The target is a C2 domain of mouse double C2-like domain-containing protein gamma. Its site is a patch of strands and loops with a short stretch of helix, and the binder is an antibody Fv.

Target sequence: ALGTLEFTLLFDEDNSALHCTAHRAKGLKPPAAGSVDTYVKANLLPGASKASQLRTRTVRGTREPVWEETLTYHGFTCQDAGRKTLRLCVCEDSRLRRRRRGPPLGELRVPLRKLVPNRARSFDICL

Starting design: VH: QVQLVQSGAEVKKPGSSVKVSCKASGGNFEDYSISWVRQAPGQGLEYLGEVFVGKGITNYNKKFKGRVTITADKSTSTAYMELSSLRSEDTAVYYCARPGDAFDPEQQYQYYWGQGTMVTVSS VL: DVVMTQSPLSLPVTLGQPASISCRSSQSLQYSEGYYSLNWFQQRPGQSPRRLIYKASNRVSGVPDRFSGSGSGTDFTLKISRVEAEDVGVYYCMQHFQLPKTFGQGTKLEIK

Folding the sequences together gives this model.
């Protein structure tokens, strides 16, 4: 078990936007005892790029981080929802590394075709 | 109460540029996109593009690629549309528009429009 | 781009009589069962447009119940059960199933 991630998706159709609010994670398993600095990274698949990748700020010093931060994809339409999957990763922010990463602490994927526009949907999913 | 108030009418020469403003009130300006739509005399509505105010990210109708620039100034709650290399066929009323708040049942399907700005391109 | 085609383009109507406006899209606007990314807007003379109908058949809050929308796939209809003087104006369908958002040509409703 790698923990759980709580998040909410809102397909805001009139704004052509997909909002992903990363709430919190629980039960994270860092490699060493103690606490960890983490952020949530998001990609839309297929067609993800480094330029389209979104991330939260880093929350430091906890295995139960609370971000409460909204990541928003713009230009998102019903056509995109029918074709794309959201990938969310909980990542460790190593202060000793510039842009390189170790493996994520956990990840999940959510197909977007079942979203109901303008109706928020909350998730609490094992990583 | 949501209001969108646009700048006044403009008369421009071909080859010049015009910048139309749209001041928004009612709600948190950063939460919404501002769209721009035009209407030539006696003709229908045509979408130009939009700005997602919070991140300043734009989407443009490719028909206007390279000629339209849409921006927002959070400090004044004002969106702008600039159209360059003007031609006579760019003569139109230009509207800004904003969707309602998705979390307010009374607003979530509303669509708010500015009063329009007439831009006339003539020699 | 999705092309939206309205008919008629001009619609003279006697007060109190029904009116019907057709809109066709160049591709399906269906997102899911019963969900169509099709809107109807009204533009009264000298005014900005306002949305009347969303999801093909749902009235926006404050829109009179004499307005109704129907249709599916690529064929959609706006109906006014009994036309009133305040209904004069131009009516547009609009899709936002994909970007760019596109409008029909408009239907000018007049009282004869």
């Amino acid at each position: 078990a790698l923990g759980t991630l709580e998040f909410t998706l809102l397909f805001d159709e009139d704004n052509s936007a997909l909002h992903c609010t990363a709430h919190r994670a629980k039960g994270l398993k860092p490699p060493a005892a103690g606490s960890v600095d983490t952020y949530v990274k998001a990609n839309l698949l297929p067609g993800a790029s480094k330029a389209s990748q979104l991330r939260t700020r880093t929350v430091r010093g906890t295995r139960e981080p609370v971000w409460e931060e909204t990541l928003t994809y713009h230009g998102f339409t019903c056509q995109d929802a029918g074709r794309k999957t959201l990938r969310l990763c909980v990542c460790e922010d190593s202060r000793l590394r510039r842009r390189r990463r170790g493996p994520p602490l956990g990840e999940l994927r959510v197909p977007l075709r079942k979203l109901v526009p303008n109706r928020a949907r909350s998730f609490d999913i094992c990583l | 109460q949501v209001q969108l108030v646009q700048s006044g009418a403009e008369v421009k020469k071909p080859g010049s540029s015009v910048k139309v403003s749209c001041k928004a009130s009612g709600g948190n300006f950063e939460d919404y996109s501002i769209s721009w739509v035009r209407q030539a005399p006696g003709q229908g509505l045509e979408y130009l593009g939009e700005v997602f105010v919070g991140k300043g990210i734009t989407n443009y109708n490719k028909k206007f690629k390279g000629r339209v620039t849409i921006t927002a100034d959070k400090s004044t709650s004002t969106a702008y549309m600039e159209l360059s290399s003007l031609r006579s066929e760019d003569t139109a009323v230009y509207y800004c528009a904003r969707p309602g708040d998705a979390f307010d049942p009374e607003q979530q399907y509303q669509y708010y429009w500015g009063q329009g700005t007439m831009v006339t391109v003539s020699s | 781009d999705v092309v939206m085609t309205q008919s008629p383009l001009s619609l003279p109507v006697t007060l109190g009589q029904p009116a019907s406006i057709s809109c066709r899209s160049s591709q399906s606007l269906q997102y899911s069962e019963g969900y169509y990314s099709l809107n109807w807007f009204q533009q009264r003379p000298g005014q900005s447009p306002r949305r009347l109908i969303y999801k093909a058949s749902n009235r926006v809050s404050g829109v009179p119940d004499r307005f109704s929308g129907s249709g599916s796939g690529t064929d959609f209809t706006l109906k006014i059960s009994r036309v009133e003087a305040e209904d004069v104006g131009v009516y547009y369908c609009m899709q936002h199933f994909q970007l760019p958002k596109t409008f029909g040509q408009g239907t000018k409703l007049e009282i004869k």

All structures and effects here come from a model that predicts and rates interfaces, and none is measured. Binder residues are marked HC (heavy chain) or LC (light chain), unmarked residues are the target's, and numbering runs sequentially along each chain.

Step 1 introduces HC D31R/LC Y31F, and the modelled interaction gets stronger. Without its hydroxyl, LC F31 gives up hydrogen bonds to the backbone of L112, R113 and L115, but the ring stays against C78, A81 and P117 and also meets R113. HC R31 only grazes D12 and N15, though removing a negative charge near D12 may help. HC G100 and HC A102 gain backbone hydrogen bonds to N15 and D12, respectively. Both substitutions enter the working design.

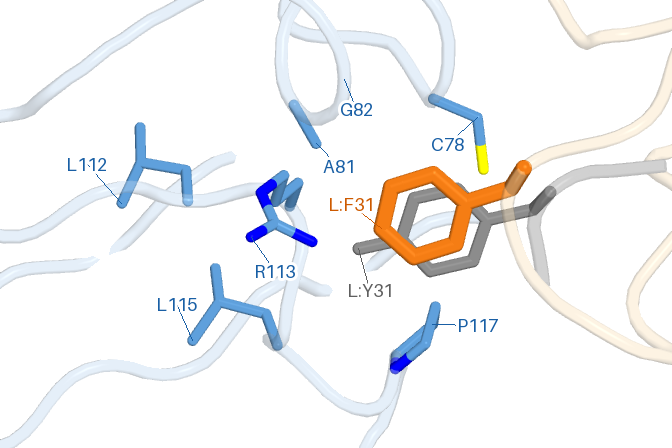
LC Y31F, with the old side chain gray and the new one orange, among blue target residues including C78, A81, R113 and P117. These views use one predicted model apiece and draw its polar contacts as dashes; the text goes by what most predictions agree on, which may be fewer bonds.

Step 2 tries HC I57T/HC Y109S, with a strongly negative predicted effect. Threonine keeps little of the isoleucine's contact with H74, and serine loses the tyrosine's contact with N118. The binder shifts, and the backbone hydrogen bonds gained in step 1 disappear. The smaller side chains probably leave the heavy chain less well supported, and neither is kept.

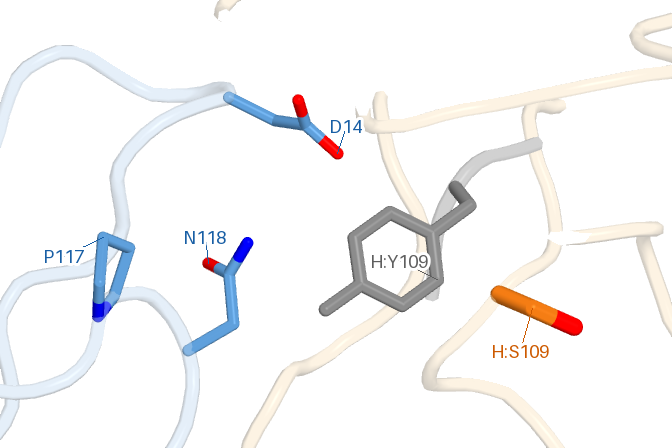
HC Y109S beside target D14, P117 and N118.

With HC F52W/HC I57A in step 3, the modelled interaction gets much weaker. Both original residues rest against H74. The variant docks differently, with the tryptophan against C78, A81 and P117 and the alanine making no lasting contact. Disturbing both partners of H74 at once may undermine the original arrangement, which the working design retains.

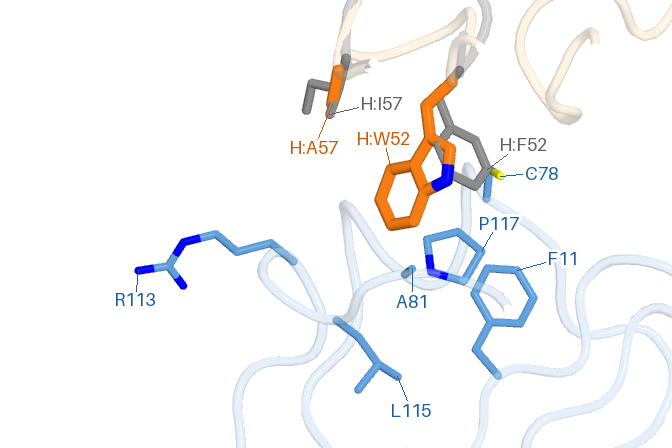
HC F52W/HC I57A near target C78, A81 and P117, with the old binder superimposed on the new pose.

Step 4 makes HC P99K/HC A102N, and the predicted effect is negative. Lysine keeps the proline's contact with D14 but not with N15. HC A102 fits against L10, D12 and N118 and bonds to D12 through its backbone, whereas asparagine merely brushes D14 and N118. Neighboring contacts with N15 and H19 also go, suggesting that this loop accommodates the larger pair poorly. The pair is dropped.

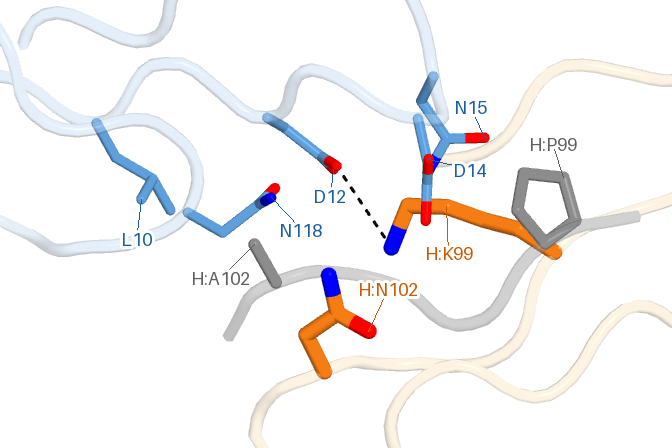
HC P99K/HC A102N with target L10, D12, D14, N15 and N118.

In step 5, HC R31K/LC L99P makes the modelled interaction much weaker. The leucine covers G75 and T77, but the variant sits in another orientation, with the proline at R119 and the lysine along T77, C78 and Q79. Proline removes the leucine's reach and constrains the backbone, a plausible cause that cannot be separated from the lysine's effect. Neither is carried forward.

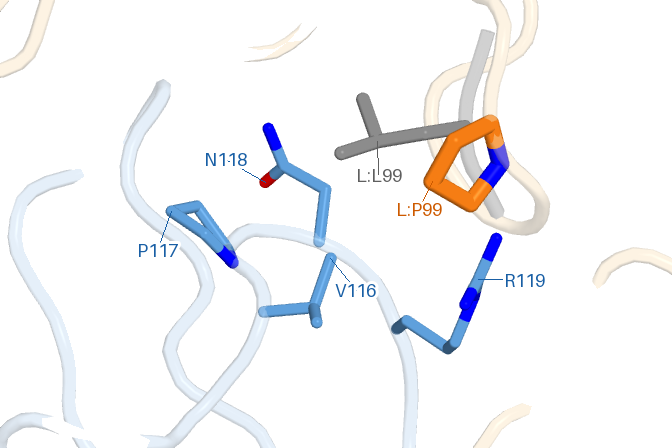
LC L99P near target P117, N118 and R119, with the old binder overlaid on the new pose.

Step 6 brings in HC P99A/LC F97M, and the predicted effect is positive. Alanine still touches D14, though no longer N15. Methionine loses the ring's packing against Q79 but preserves the C78 contact and the backbone hydrogen bonds to T77 and Q79. New hydrogen bonds join HC E50 to S16 and LC H96 to the backbone of E13, so the benefit may lie in how the neighbors settle. The working design takes both substitutions.

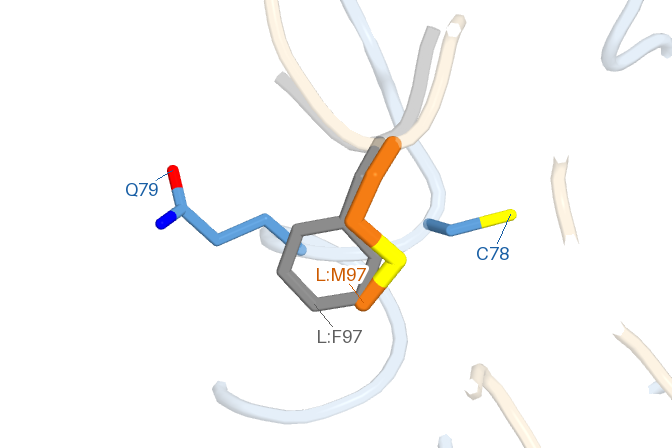
LC F97M alongside target C78 and Q79.

Step 7 tests HC E50A/LC L99N, and the modelled interaction becomes much weaker. Alanine cannot make the glutamate's hydrogen bond to S16, and asparagine hardly reaches G75 and T77. Although close to leucine in size, it is polar and probably a poor match for this surface. Either loss could matter, and the working design is unchanged.

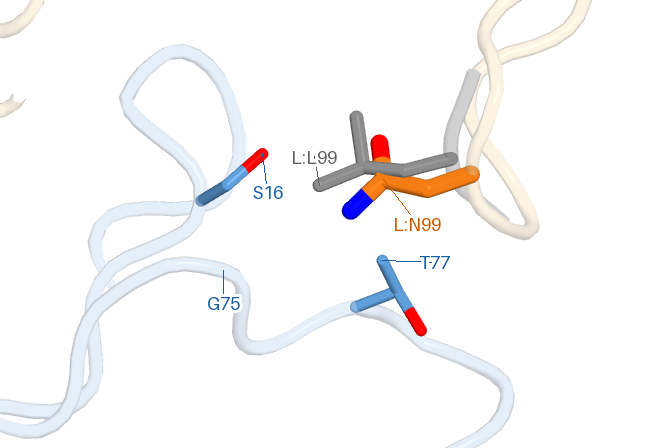
LC L99N with target S16, G75 and T77.

For LC S37M/LC L99Q in step 8, the predicted effect is strongly negative. The serine's hydrogen bond to E13 and the leucine's contacts vanish as the binder adopts a different pose, with methionine against L10 and D12 and glutamine loosely near P117 and N118. The variant is set aside. Three replacements of LC L99 have now accompanied large setbacks, which suggests that the leucine matters, although each comes with a second substitution.

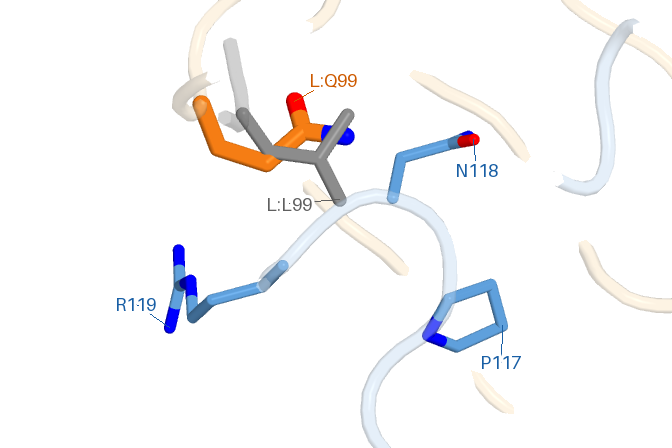
LC L99Q near target P117, N118 and R119, with the old binder aligned to the new pose.

Step 9 applies HC Q108P/LC F31Y, leaving the modelled interaction about the same. Proline replaces a hydrogen bond to the backbone of N118 with simple packing, while tyrosine restores the bonds to the backbone of L112, R113 and L115. Added hydrogen bonds need not bring a net gain, since polar groups must shed water to form them. The two changes could also offset each other, and neither is adopted.

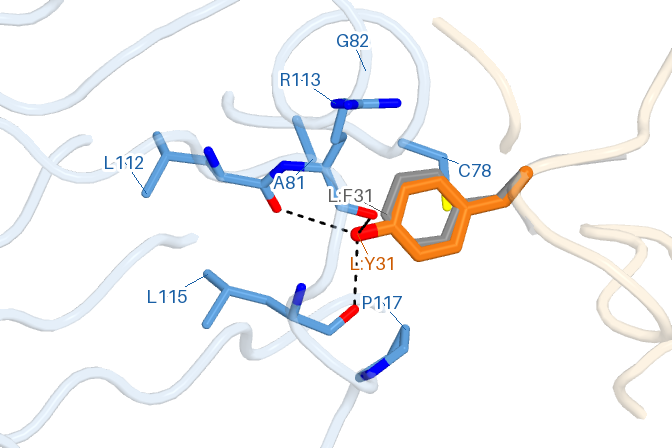
LC F31Y among target residues including L112, R113, L115 and P117.

Step 10 combines HC S33R/HC F103I, and the modelled interaction gets much weaker. The serine bonds to N15 through its backbone, while arginine makes hydrogen bonds to both the N15 backbone and H74. Isoleucine, however, loses the phenylalanine's hold on L10 and H19, and the bond from HC E50 to S16 breaks. The new polar contacts apparently fail to cover these losses, so the pair is discarded.

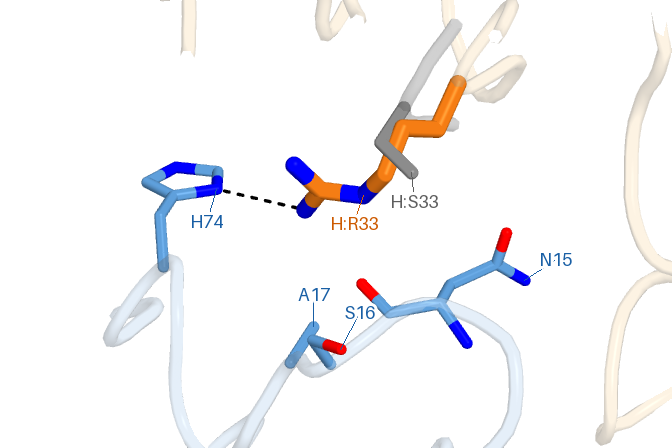
HC S33R beside target N15, S16, A17 and H74.

In step 11, HC Y109R/LC Y36N has a positive predicted effect. Arginine keeps the tyrosine's contact with N118 and adds salt bridges to E13 and D14, its long, positively charged side chain suiting these adjacent acids. LC position 36 has no lasting target contact in either form. The salt bridges are the likelier explanation, though an indirect contribution from the asparagine is possible. Both join the working design.

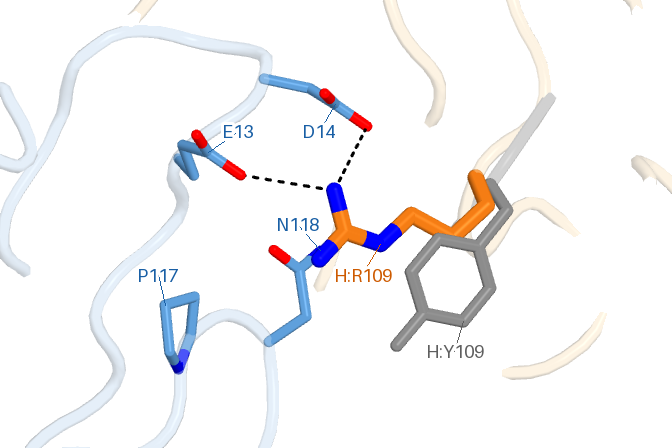
HC Y109R with target E13, D14, P117 and N118.

Step 12 makes HC F52G/HC F103L, and the predicted effect is roughly neutral. Glycine surrenders nearly all of the ring's contact with N15, S16 and H74, and leucine retains L10 but not H19. New contacts from HC R31 to H19, and from HC Y32 and HC S33 to N15, may compensate. The working design keeps both rings, although this variant manages without them.

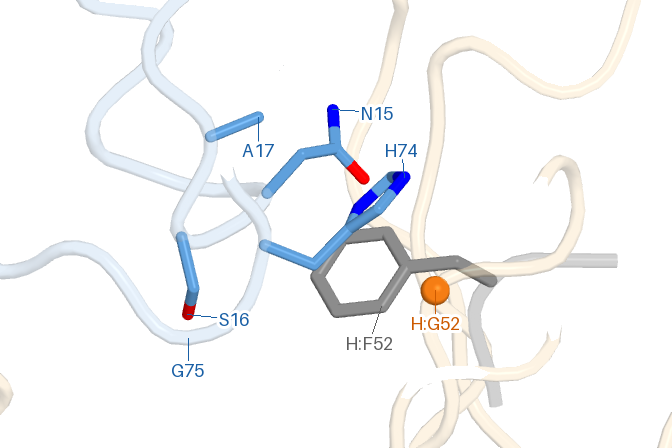
HC F52G near target N15, S16 and H74.

After HC F103L/HC Q108L in step 13, the modelled interaction is essentially unchanged. HC L103 again reaches L10, which the isoleucine of step 10 does not, hinting that side-chain shape matters here. HC L108 leans on N118 where glutamine forms a hydrogen bond, so that bond appears dispensable. Neither substitution is retained.

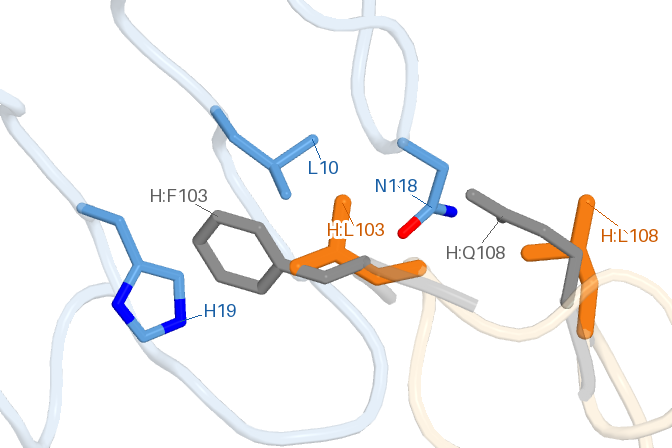
HC F103L/HC Q108L with target L10, H19 and N118.

Step 14 introduces HC A99P/LC M97W, with no appreciable predicted effect. Proline regains N15, and tryptophan adds packing against Q79, but the pair is not taken forward. The backbone hydrogen bonds to T77 and Q79 persist with phenylalanine, methionine or tryptophan at LC position 97, suggesting that the main chain does much of the work there.

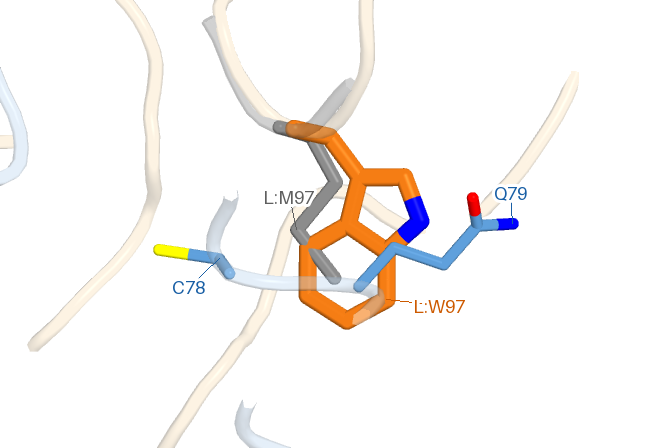
LC M97W beside target C78 and Q79.

Step 15 tries HC S33F/LC F31Y, and the modelled interaction holds about level. HC F33 trades the serine's backbone hydrogen bond for contact with N15, A17, H19 and H74, while HC I57 loses H74. LC Y31 forms the same hydrogen bonds as in step 9. Contacts seem to be redistributed without net benefit, and the working design stays as it is.

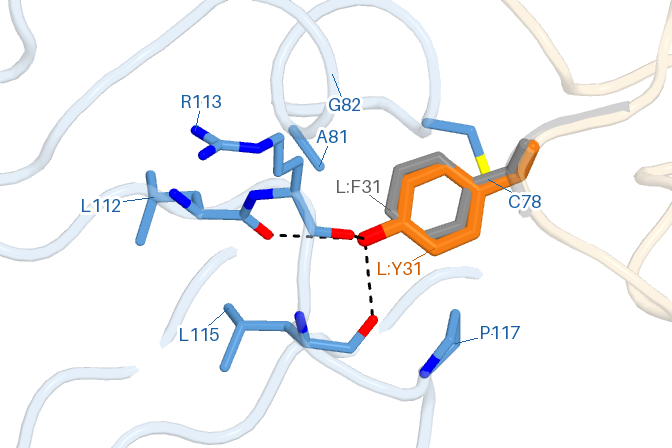
LC F31Y with target residues including C78, A81, L112, R113 and L115.

With HC A99R/LC Y35W in step 16, the predicted effect is strongly negative. Tryptophan reproduces the tyrosine's contacts with E13 and P117. Arginine still touches D14 and adds hydrogen bonds to its backbone and to N15, but HC R109 loses its salt bridge to E13, and HC E50 and HC G100 lose their hydrogen bonds. As with lysine in step 4, a long side chain at HC position 99 may crowd its neighbors, though the tryptophan could share the blame. Both are rejected.

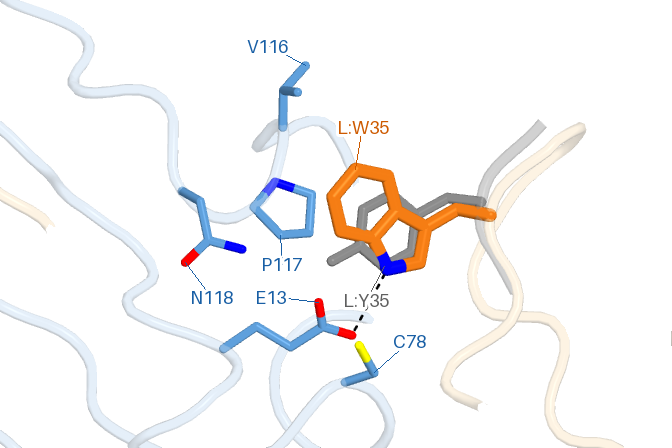
LC Y35W near target E13, C78 and P117.

Step 17 tests HC A99P/LC H96D, and the modelled interaction gets weaker. Histidine forms hydrogen bonds to S16 and the backbone of E13, whereas aspartate places a negative charge beside E13 and D14. The proline touches D14 and N15 as it does in step 14, where it is tolerated, so charge repulsion is the more probable cause. The pair is not kept.

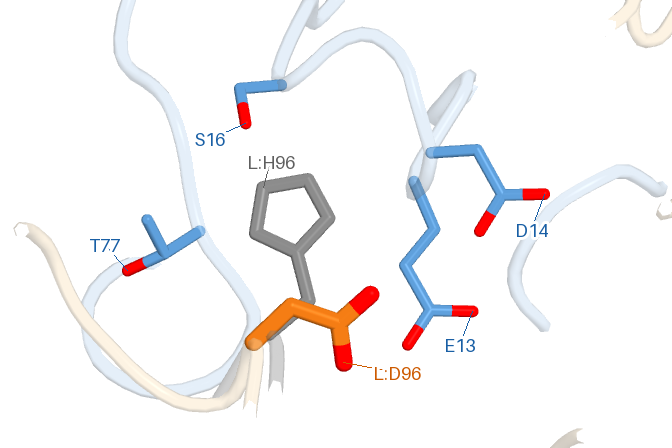
LC H96D with target E13, D14, S16 and T77.

The best design overall is the working design from step 11, carrying HC D31R/HC P99A/HC Y109R and LC Y31F/LC Y36N/LC F97M. Its modelled interaction is much stronger than that of the starting design, and its interface is predicted with confidence.

Final design: VH: QVQLVQSGAEVKKPGSSVKVSCKASGGNFERYSISWVRQAPGQGLEYLGEVFVGKGITNYNKKFKGRVTITADKSTSTAYMELSSLRSEDTAVYYCARAGDAFDPEQQRQYYWGQGTMVTVSS VL: DVVMTQSPLSLPVTLGQPASISCRSSQSLQFSEGYNSLNWFQQRPGQSPRRLIYKASNRVSGVPDRFSGSGSGTDFTLKISRVEAEDVGVYYCMQHMQLPKTFGQGTKLEIK

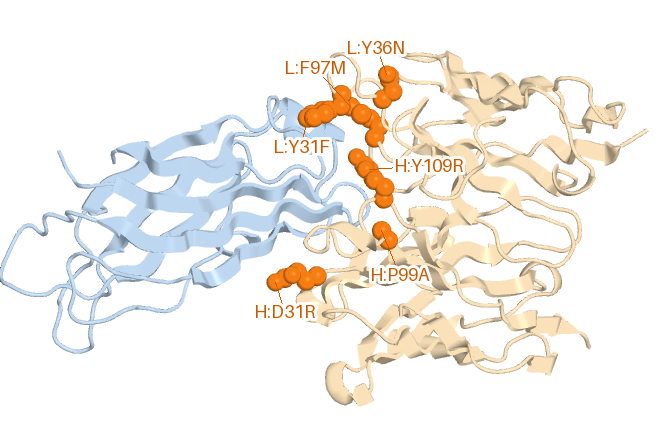
The whole final complex, with the target pale blue, the binder pale orange and the side chains that differ from the start as orange spheres.

The predictions favor a binder that surrounds the acidic E13 and D14 with positive charges and hydrogen-bonding groups. HC R109 and LC R51 supply the salt bridges, supported by LC Y35, LC S37 and LC H96. Next to them, HC E50 bonds to S16, and the backbones of HC S33 and HC G100 hold N15. Compact residues suit the adjoining loop, with alanine or proline at HC position 99 and alanine at HC position 102.

Around this polar center, the predictions favor hydrophobic contacts: leucine at LC position 99 over G75 and T77, an aromatic ring at LC position 31 against C78, A81 and P117, and phenylalanine or leucine at HC position 103 against L10. LC position 97 can vary while its backbone bonds persist, and HC position 108 is also permissive. Because the substitutions come in pairs, the cautions are inferences. The predictions argue against an acid facing E13 and D14, a long basic residue at HC position 99, proline or a polar amide at LC position 99, and a smaller side chain in place of HC I57 beside H74.